# Nanobody designs against cysteine-rich DPF motif domain-containing protein 1-like

The target is cysteine-rich DPF motif domain-containing protein 1-like isoform X1, from Limulus polyphemus.

Target sequence: MEQATGDENNDENCCRKFTCYMCGMTETFHYFGKRPPFLKSILFLEDVYLAKDPFSPAGEGIFLLLGGHCSLCKNIVCQAEECSIYFSKRFCLSCAKDNSLQFPPELRKAIKMSST

Starting nanobody, numbered sequentially along the chain: QVQLQESGGGLVQAGGSLRLSCAASGRTFSINAMGWFRKAPGKEREFVAAINWFDGDTYYADSVKGRFAFSRDNAKNTVYLQMNSLKPEDTAVYYCVAYNGNYIPIDNANAYAYWGQGTQVTVSS

Here is the predicted structure of the unmutated complex.
Amino acid sequence: MEQATGDENNDENCCRKFTCYMCGMTETFHYFGKRPPFLKSILFLEDVYLAKDPFSPAGEGIFLLLGGHCSLCKNIVCQAEECSIYFSKRFCLSCAKDNSLQFPPELRKAIKMSST
Amino acid sequence: QVQLQESGGGLVQAGGSLRLSCAASGRTFSINAMGWFRKAPGKEREFVAAINWFDGDTYYADSVKGRFAFSRDNAKNTVYLQMNSLKPEDTAVYYCVAYNGNYIPIDNANAYAYWGQGTQVTVSS
């Protein structure tokens, strides 16, 4: 299993914990970055946290995209619609609401509806 | 909707250069990446290059790395593919593509939602 490639030191634990700032979802992640060497067919446009699906077929198993960092507050957030949105960059829903005027009108409605 | 318009194709001798352009219009705020695929006769569509729409990071197929340079004009919704040291095997219809997700599915042409009409590049020996 490959180690995370970010600035994490891979301390005593070869896998690090992912905890979503918005909902508290916690998982062990196995990779952080844009260019996982085990997924040559995909290039991510943001640094992402990936978890290996323990039930996936050997070799080219399924990886679960956990989330990334909010581009404004830098907190770790999962990809659930109630936690973050991706528009050119990832924004936690809290930052998206606080900066809603910087989003296109179509997205402002979705941001507003997801919070009420 | 995003509309993509390619230009700059043509006939060139081996070793020559061409510059392809792709202009995007419509709901361009939904574009997160742009790229180029090519289709040669008798072959499947092949990934050529991609660019992250916002930070300008570029990605290339091994067959073109070092010869092709992909760039974006920040003042326009236009991207460019500079093709140098062209070979006969580069002969193909080149398609501009756009993607609105947070990743680029290099091997899966069917994942791209927006395609241009294509521009023919012919490299004679």

All structures and outcomes here are predicted by a model, and none has been checked by experiment.

## CDR2 and CDR3 beside the target's Ser41 to Leu45

The first design combines Asn52Ile in CDR2 with Tyr103Met in CDR3 and is less likely to bind than the starting nanobody, by the model. Originally, Asn52 lies against the target's Leu45 and hydrogen-bonds to its backbone, while Tyr103 rests on the target's Ile42 and Phe44. Isoleucine has no side-chain hydrogen-bonding group, and methionine trades a flat ring for a flexible chain. The model cannot place this binder with confidence, so the new contacts are unknown and neither replacement can be singled out. The starting nanobody remains the working design.

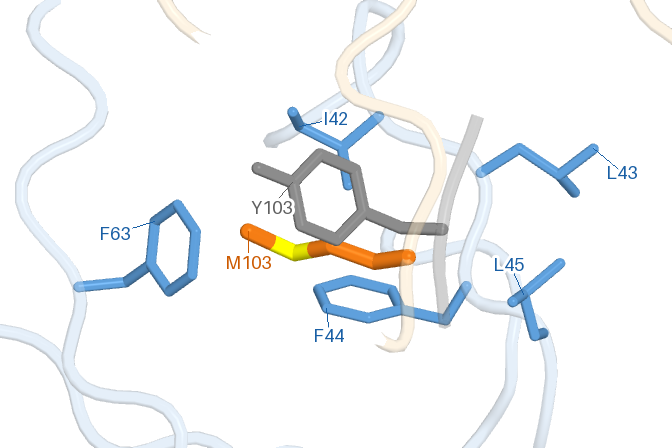
Tyr103Met near the target's Ile42, Leu43, Phe44 and Leu45, with the old side chain in gray, the new one in orange and target residues in blue. The close-ups each come from a single predicted structure, whose polar contacts are dashed; the text goes by what most predictions agree on, which may be fewer bonds.

Asn52Ser, made alone, is computed to be favorable. The shorter serine gives up the hydrogen bond to the backbone of the target's Leu45 and only grazes that residue. Lost contact does not itself explain a gain, but a small side chain may let the surrounding loops settle more comfortably. Ser52 enters the working design.

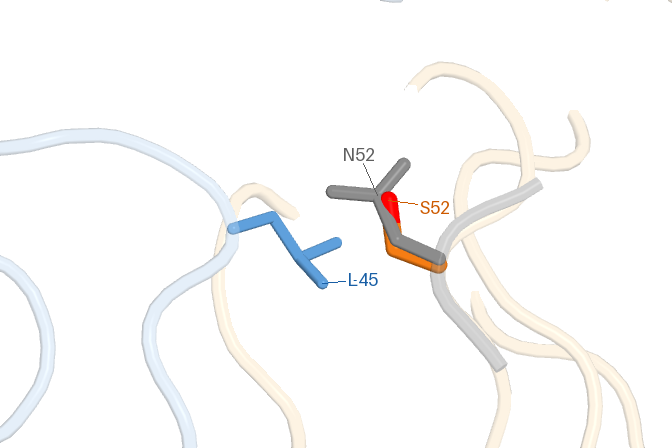
Asn52Ser beside the target's Leu45.

Pairing Ser52Asn with Asp107Glu in CDR3 is computed to be unfavorable. The restored asparagine again presses on the target's Leu45, and Glu107 touches the target's Ser41 just as the shorter aspartate does. Undoing the serine could account for the decline, which leaves the effect of glutamate uncertain. Neither replacement is kept.

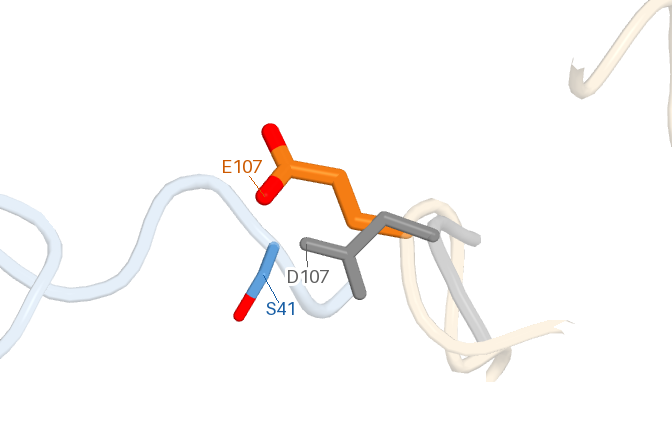
Asp107Glu beside the target's Ser41.

## Around the target's Tyr86, Ser88 and Pro104

With Phe29Tyr in CDR1 and Phe54Gly in CDR2, the nanobody is more likely to bind, by the model. Tyr29 keeps the ring's contacts with the target's Pro104 and helical Glu106, and also reaches the target's Leu107. Phe54 lies against the target's Ser88 and Lys89, whereas glycine scarcely meets them. That polar loop may be a poor partner for a bulky hydrophobic ring, though this design alone cannot separate the replacements. Both join Ser52 in the working design.

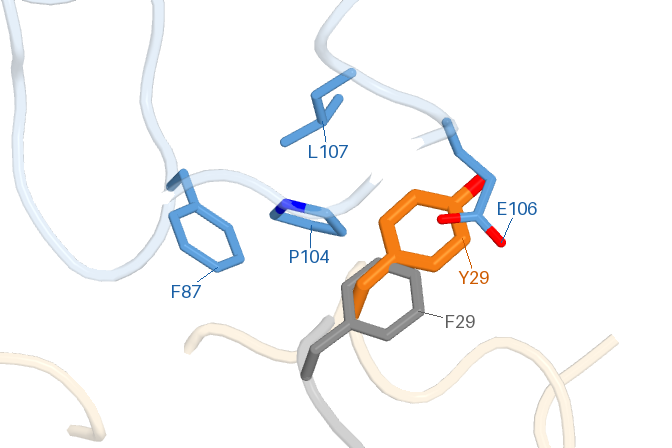
Phe29Tyr among the target's Phe87, Pro104, Glu106 and Leu107.

Asn102Pro in CDR3 makes binding less likely, by the model. Asn102 forms a main-chain hydrogen bond with the target's Leu45, hydrogen-bonds to the target's Glu46, and sits against both Glu46 and Tyr86. Proline preserves the main-chain bond and the Tyr86 contact but loses Glu46. Since proline cannot donate a hydrogen bond to a carboxylate, that loss is a plausible cause, and Asn102 stays.

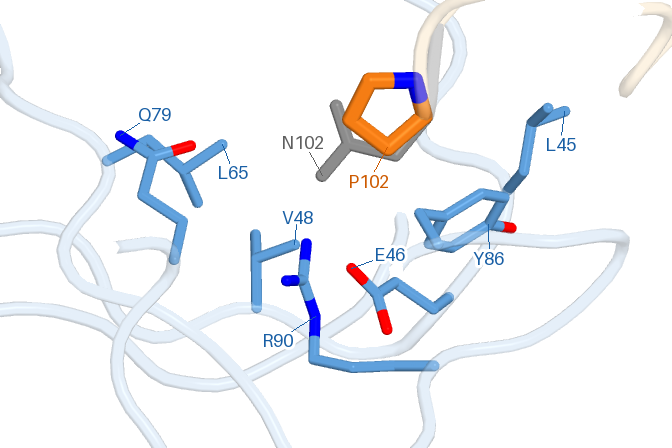
Asn102Pro with the target's Leu45, Glu46, Tyr86 and neighboring residues.

## Position 52 in CDR2

Ser52Gln is computed to be unfavorable. Where serine makes only glancing contact, glutamine leans on the target's Leu45 and hydrogen-bonds to its backbone. Elsewhere, the binder's Ile106 gains contact with the target's Ile42, but Tyr29 leaves the target's Leu107, and the salt bridge from the binder's Asp55 to the target's Lys34 disappears. The longer side chain seems to win local contact by shifting the rest of the interface. The working design keeps serine.

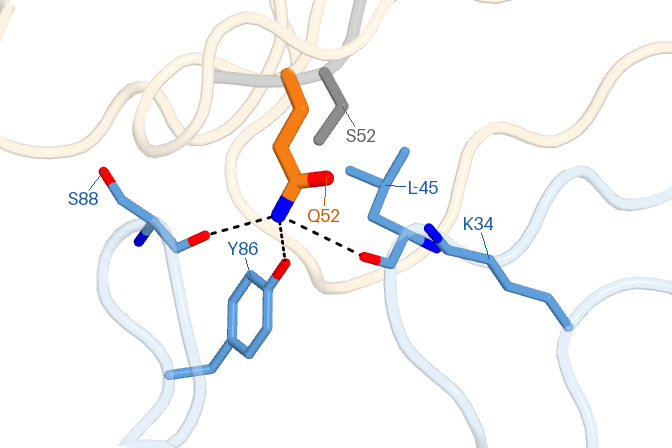
Ser52Gln with the target's Lys34, Leu45, Tyr86 and Ser88.

The Ser52Leu design is far less likely to bind, by the model. Leucine reaches the target's Lys34 and Leu45, and its neighbors rearrange. The binder's Asn32 takes over from Ala33 against that Leu45, and Gly54 gains a main-chain hydrogen bond with the target's Ser88. The binder's Asn102 finds a hydrogen bond to the target's Gln79 but loses those to Leu45 and Glu46. Hydrophobic bulk at position 52 apparently pushes CDR3 out of place, and the replacement is dropped.

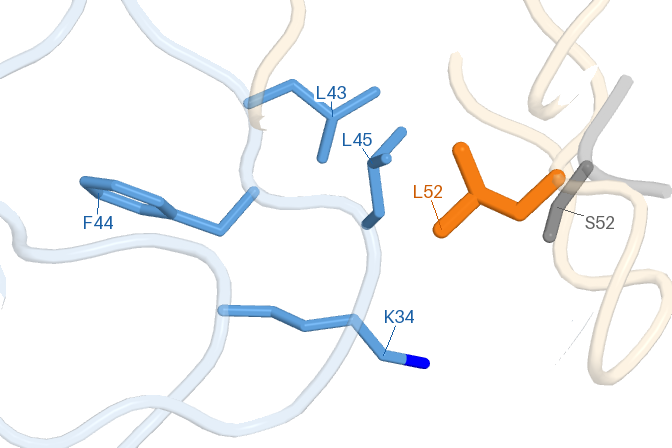
Ser52Leu with the target's Lys34, Leu43, Phe44 and Leu45.

## CDR1

Tyr29Phe leaves the predicted likelihood of binding about the same. Without the hydroxyl, the ring still covers the target's Pro104 and Glu106 and loses only Leu107. This design also isolates Phe54Gly from its earlier partner, suggesting that the glycine supplies most of that pair's gain. The working design retains Tyr29.

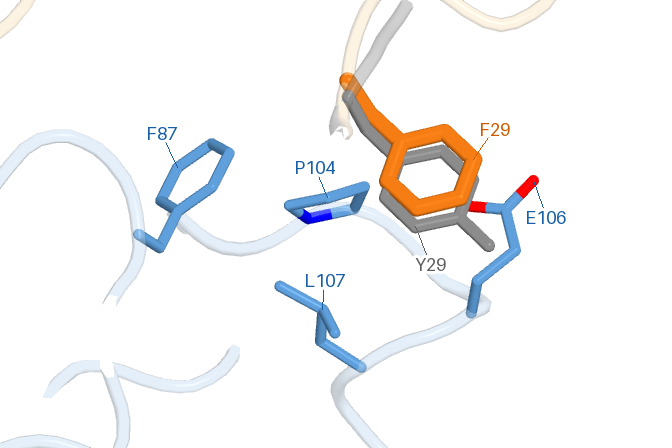
Tyr29Phe among the target's Phe87, Pro104, Glu106 and Leu107.

Ile31Met is computed to be unfavorable. Isoleucine only brushes the target's Ser88, and methionine holds no lasting contact with the target, while the binder's Asn102 picks up a hydrogen bond to the target's Gln79. These changes do not explain the result, although the branched isoleucine might help shape CDR1. Ile31 is kept.

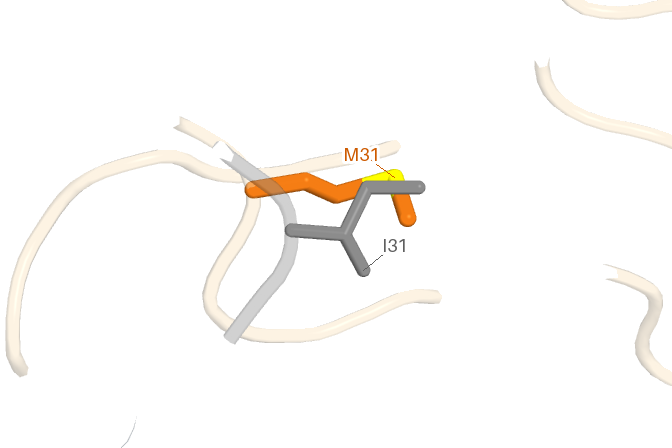
Ile31Met, with no target residue near enough to be drawn.

## The target's Lys34 and its Ser41 to Glu46 stretch

Together, Asp57Trp in CDR2 and Asn102Leu in CDR3 are computed to be strongly unfavorable. Tryptophan lies against the target's Lys34 and Leu43 but cannot reproduce the aspartate's salt bridge with that lysine. Leu102 holds on to the target's Tyr86 while losing the hydrogen bonds to Leu45 and Glu46. The binder's Asn32 also comes against the target's Leu45, and Tyr29 slips off the target's Leu107. Both replacements exchange specific polar interactions for hydrophobic surface, so either or both could be responsible. Neither is carried forward.

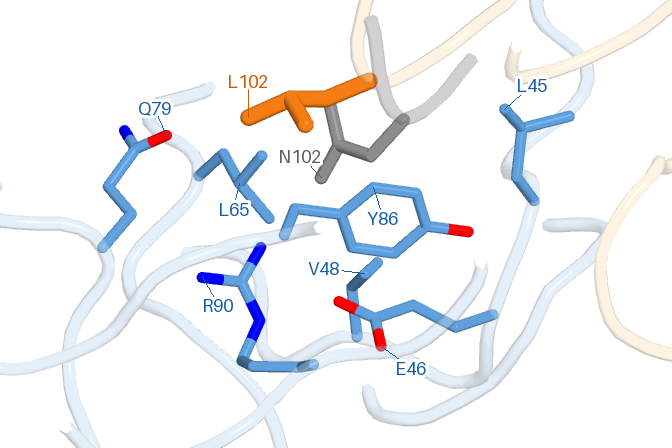
Asn102Leu with the target's Leu45, Glu46, Tyr86 and neighboring residues.

Pro105Asn in CDR3 yields a design that is more likely to bind, by the model. Proline hardly reaches the target's Ser41, whereas asparagine settles against the target's Ile42. This position lies between the binder's Ile104 and Ile106, whose main chains hydrogen-bond to the target's Leu43 and Ser41, respectively. Removing the proline ring may free the backbone to follow the target's strand more closely. Asn105 becomes part of the working design.

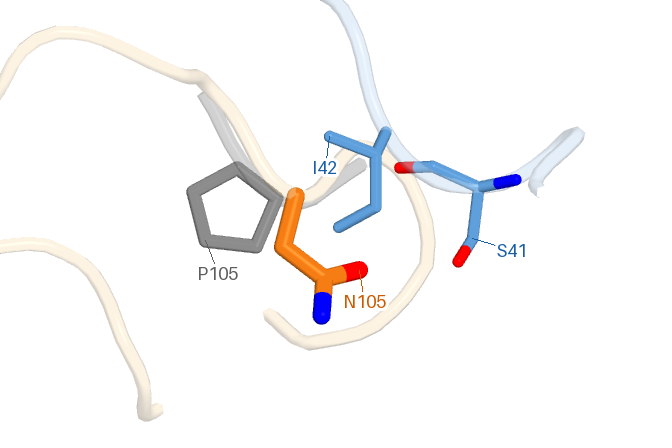
Pro105Asn beside the target's Ser41 and Ile42.

By the model, Ser52Ile in CDR2 makes binding much less likely. Isoleucine contacts the target's Leu43 and Leu45 far more fully than serine, and the binder's Asn32 also meets that Leu45. In CDR3, however, Asn102 loses its hydrogen bond to the target's Glu46, Ile104 leaves the target's Leu45, and Ile106 no longer rests on the target's Ser41. Asparagine, glutamine, leucine and isoleucine all fall short of serine here, which points to limited room, with hydrophobic bulk tolerated least. Ser52 stays.

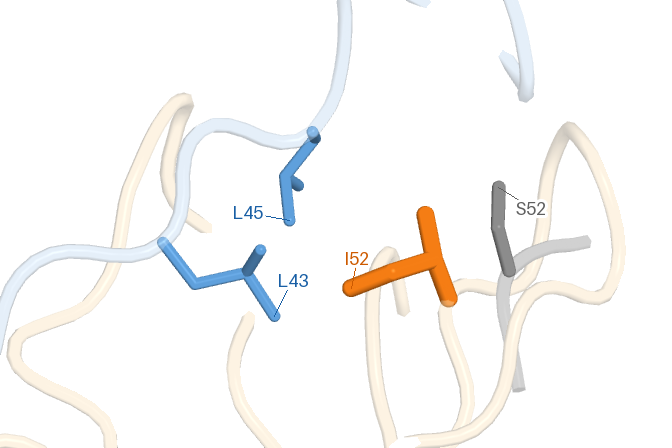
Ser52Ile beside the target's Leu43 and Leu45.

Tyr59Leu in CDR2 is computed to be roughly neutral. Both side chains lie on the target's Leu43, so nonpolar surface appears sufficient, without an aromatic ring or hydroxyl. The working design continues with Tyr59.

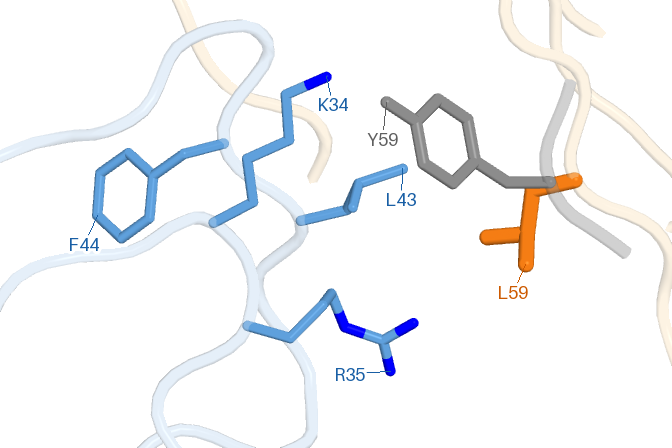
Tyr59Leu with the target's Lys34, Arg35, Leu43 and Phe44.

The design with Ile106Thr in CDR3 is about as likely to bind as the working design, by the model. The main-chain hydrogen bond with the target's Ser41 survives. Isoleucine's packing against that serine gives way to a further hydrogen bond to its backbone, and the binder's Asn105 also hydrogen-bonds to it. Such bonds may do little more than replace bonds to water. Ile106 is retained.

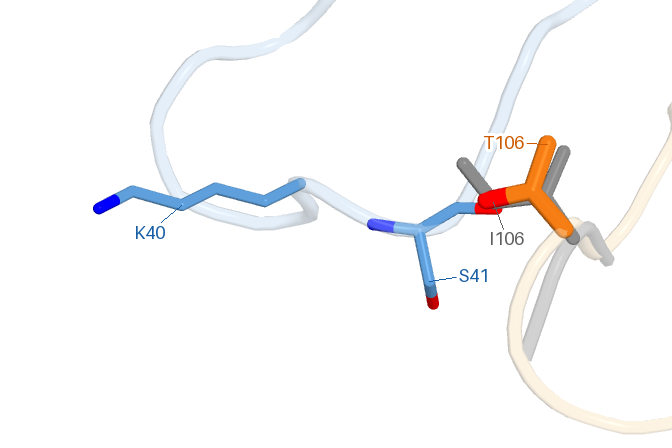
Ile106Thr beside the target's Lys40 and Ser41.

Asn108Gly, farther along CDR3, has essentially no computed effect. Neither residue keeps a persistent contact with the target, so removing the side chain takes nothing evident from the interface. The working design is unchanged.

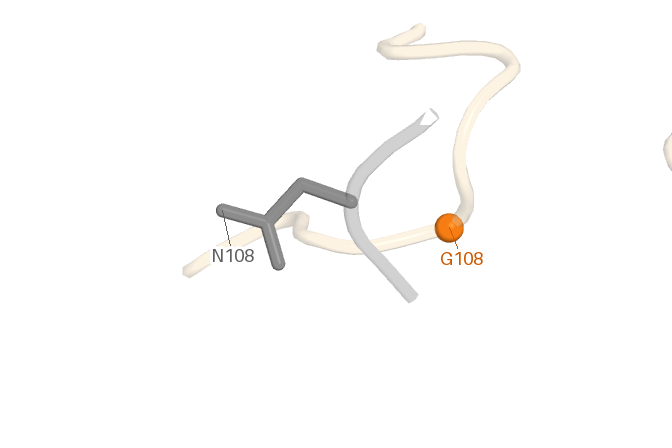
Asn108Gly, with no target residue within drawing distance.

Combining Asn102Pro with Ile106Thr is computed to be unfavorable. Pro102 keeps the main-chain bond with the target's Leu45 and touches the target's Leu65 and Tyr86, but again gives up Glu46. Thr106 and Asn105 hydrogen-bond to the target's Ser41 as before, and the threonine now also contacts the target's Leu43. Because threonine alone is neutral and proline alone is unfavorable, proline is the likelier cause. Both are set aside.

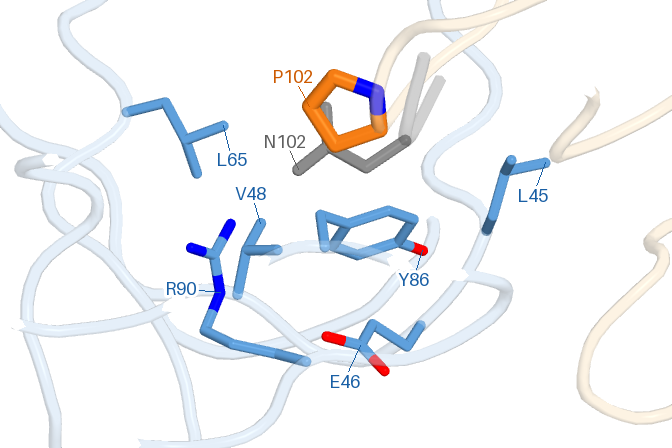
Asn102Pro with the target's Leu45, Glu46, Leu65, Tyr86 and neighboring residues.

With Tyr103Asn in CDR3, the nanobody is less likely to bind, by the model. Asparagine touches the same target residues as tyrosine, Ile42 and Phe44, so the identity of the partners does not explain the decline. A small polar amide probably covers these hydrophobic side chains less well than a broad ring does. Tyr103 remains.

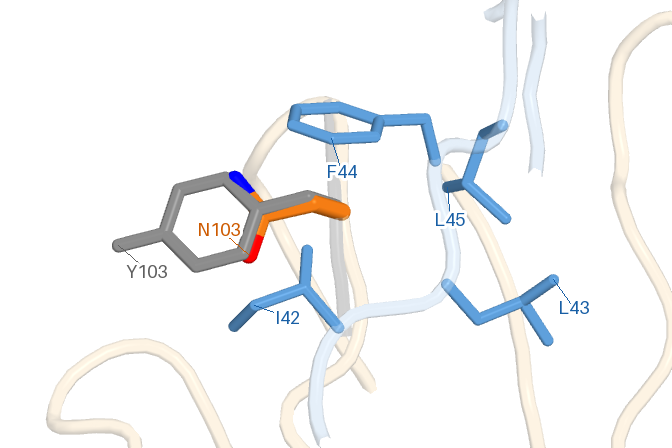
Tyr103Asn with the target's Ile42, Leu43, Phe44 and Leu45.

## The whole interface

The best design overall carries Phe29Tyr, Asn52Ser, Phe54Gly and Pro105Asn. By the model, it is far more likely to bind than the starting nanobody, and its interface is predicted with confidence.

Final sequence: QVQLQESGGGLVQAGGSLRLSCAASGRTYSINAMGWFRKAPGKEREFVAAISWGDGDTYYADSVKGRFAFSRDNAKNTVYLQMNSLKPEDTAVYYCVAYNGNYINIDNANAYAYWGQGTQVTVSS

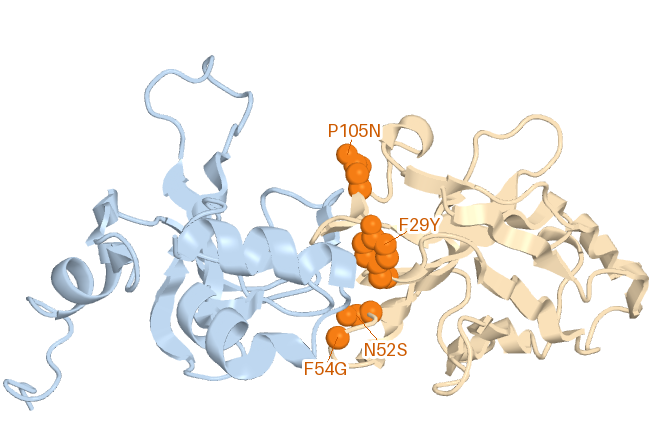
The final complex, with the target in pale blue, the binder in pale orange and the side chains that differ from the start as orange spheres.

The predictions favor a binder whose CDR3 runs along the target's Ser41 to Glu46, with main-chain hydrogen bonds from binder positions 102, 104 and 106 to the target's Leu45, Leu43 and Ser41. Along this stretch they favor asparagine at 102, able to hydrogen-bond to the target's Glu46, and tyrosine at 103 over the target's Ile42 and Phe44. Ile104, never varied, covers the target's Leu43 and Leu45. Asparagine is preferred to proline at 105, while 106 accepts isoleucine or threonine and 108 can do without its side chain.

In CDR2, the predictions favor small residues, serine at 52 and probably glycine at 54, with tyrosine or leucine at 59 against the target's Leu43. The binder's Asp55 and Asp57 complement the target's Lys34, though neither is tested alone. In CDR1, either aromatic ring tried at 29 suits the target's Pro104 and Glu106, isoleucine is preferred to methionine at 31, and the unvaried Asn32 meets the target's Tyr86 and Ser88.

The predictions weigh against bulk at binder position 52, especially hydrophobic bulk, against giving up the hydrogen bond from 102 to the target's Glu46, and against a small polar residue at 103. Added contact at one position is not favored when it unsettles the pairing of CDR3 with the target.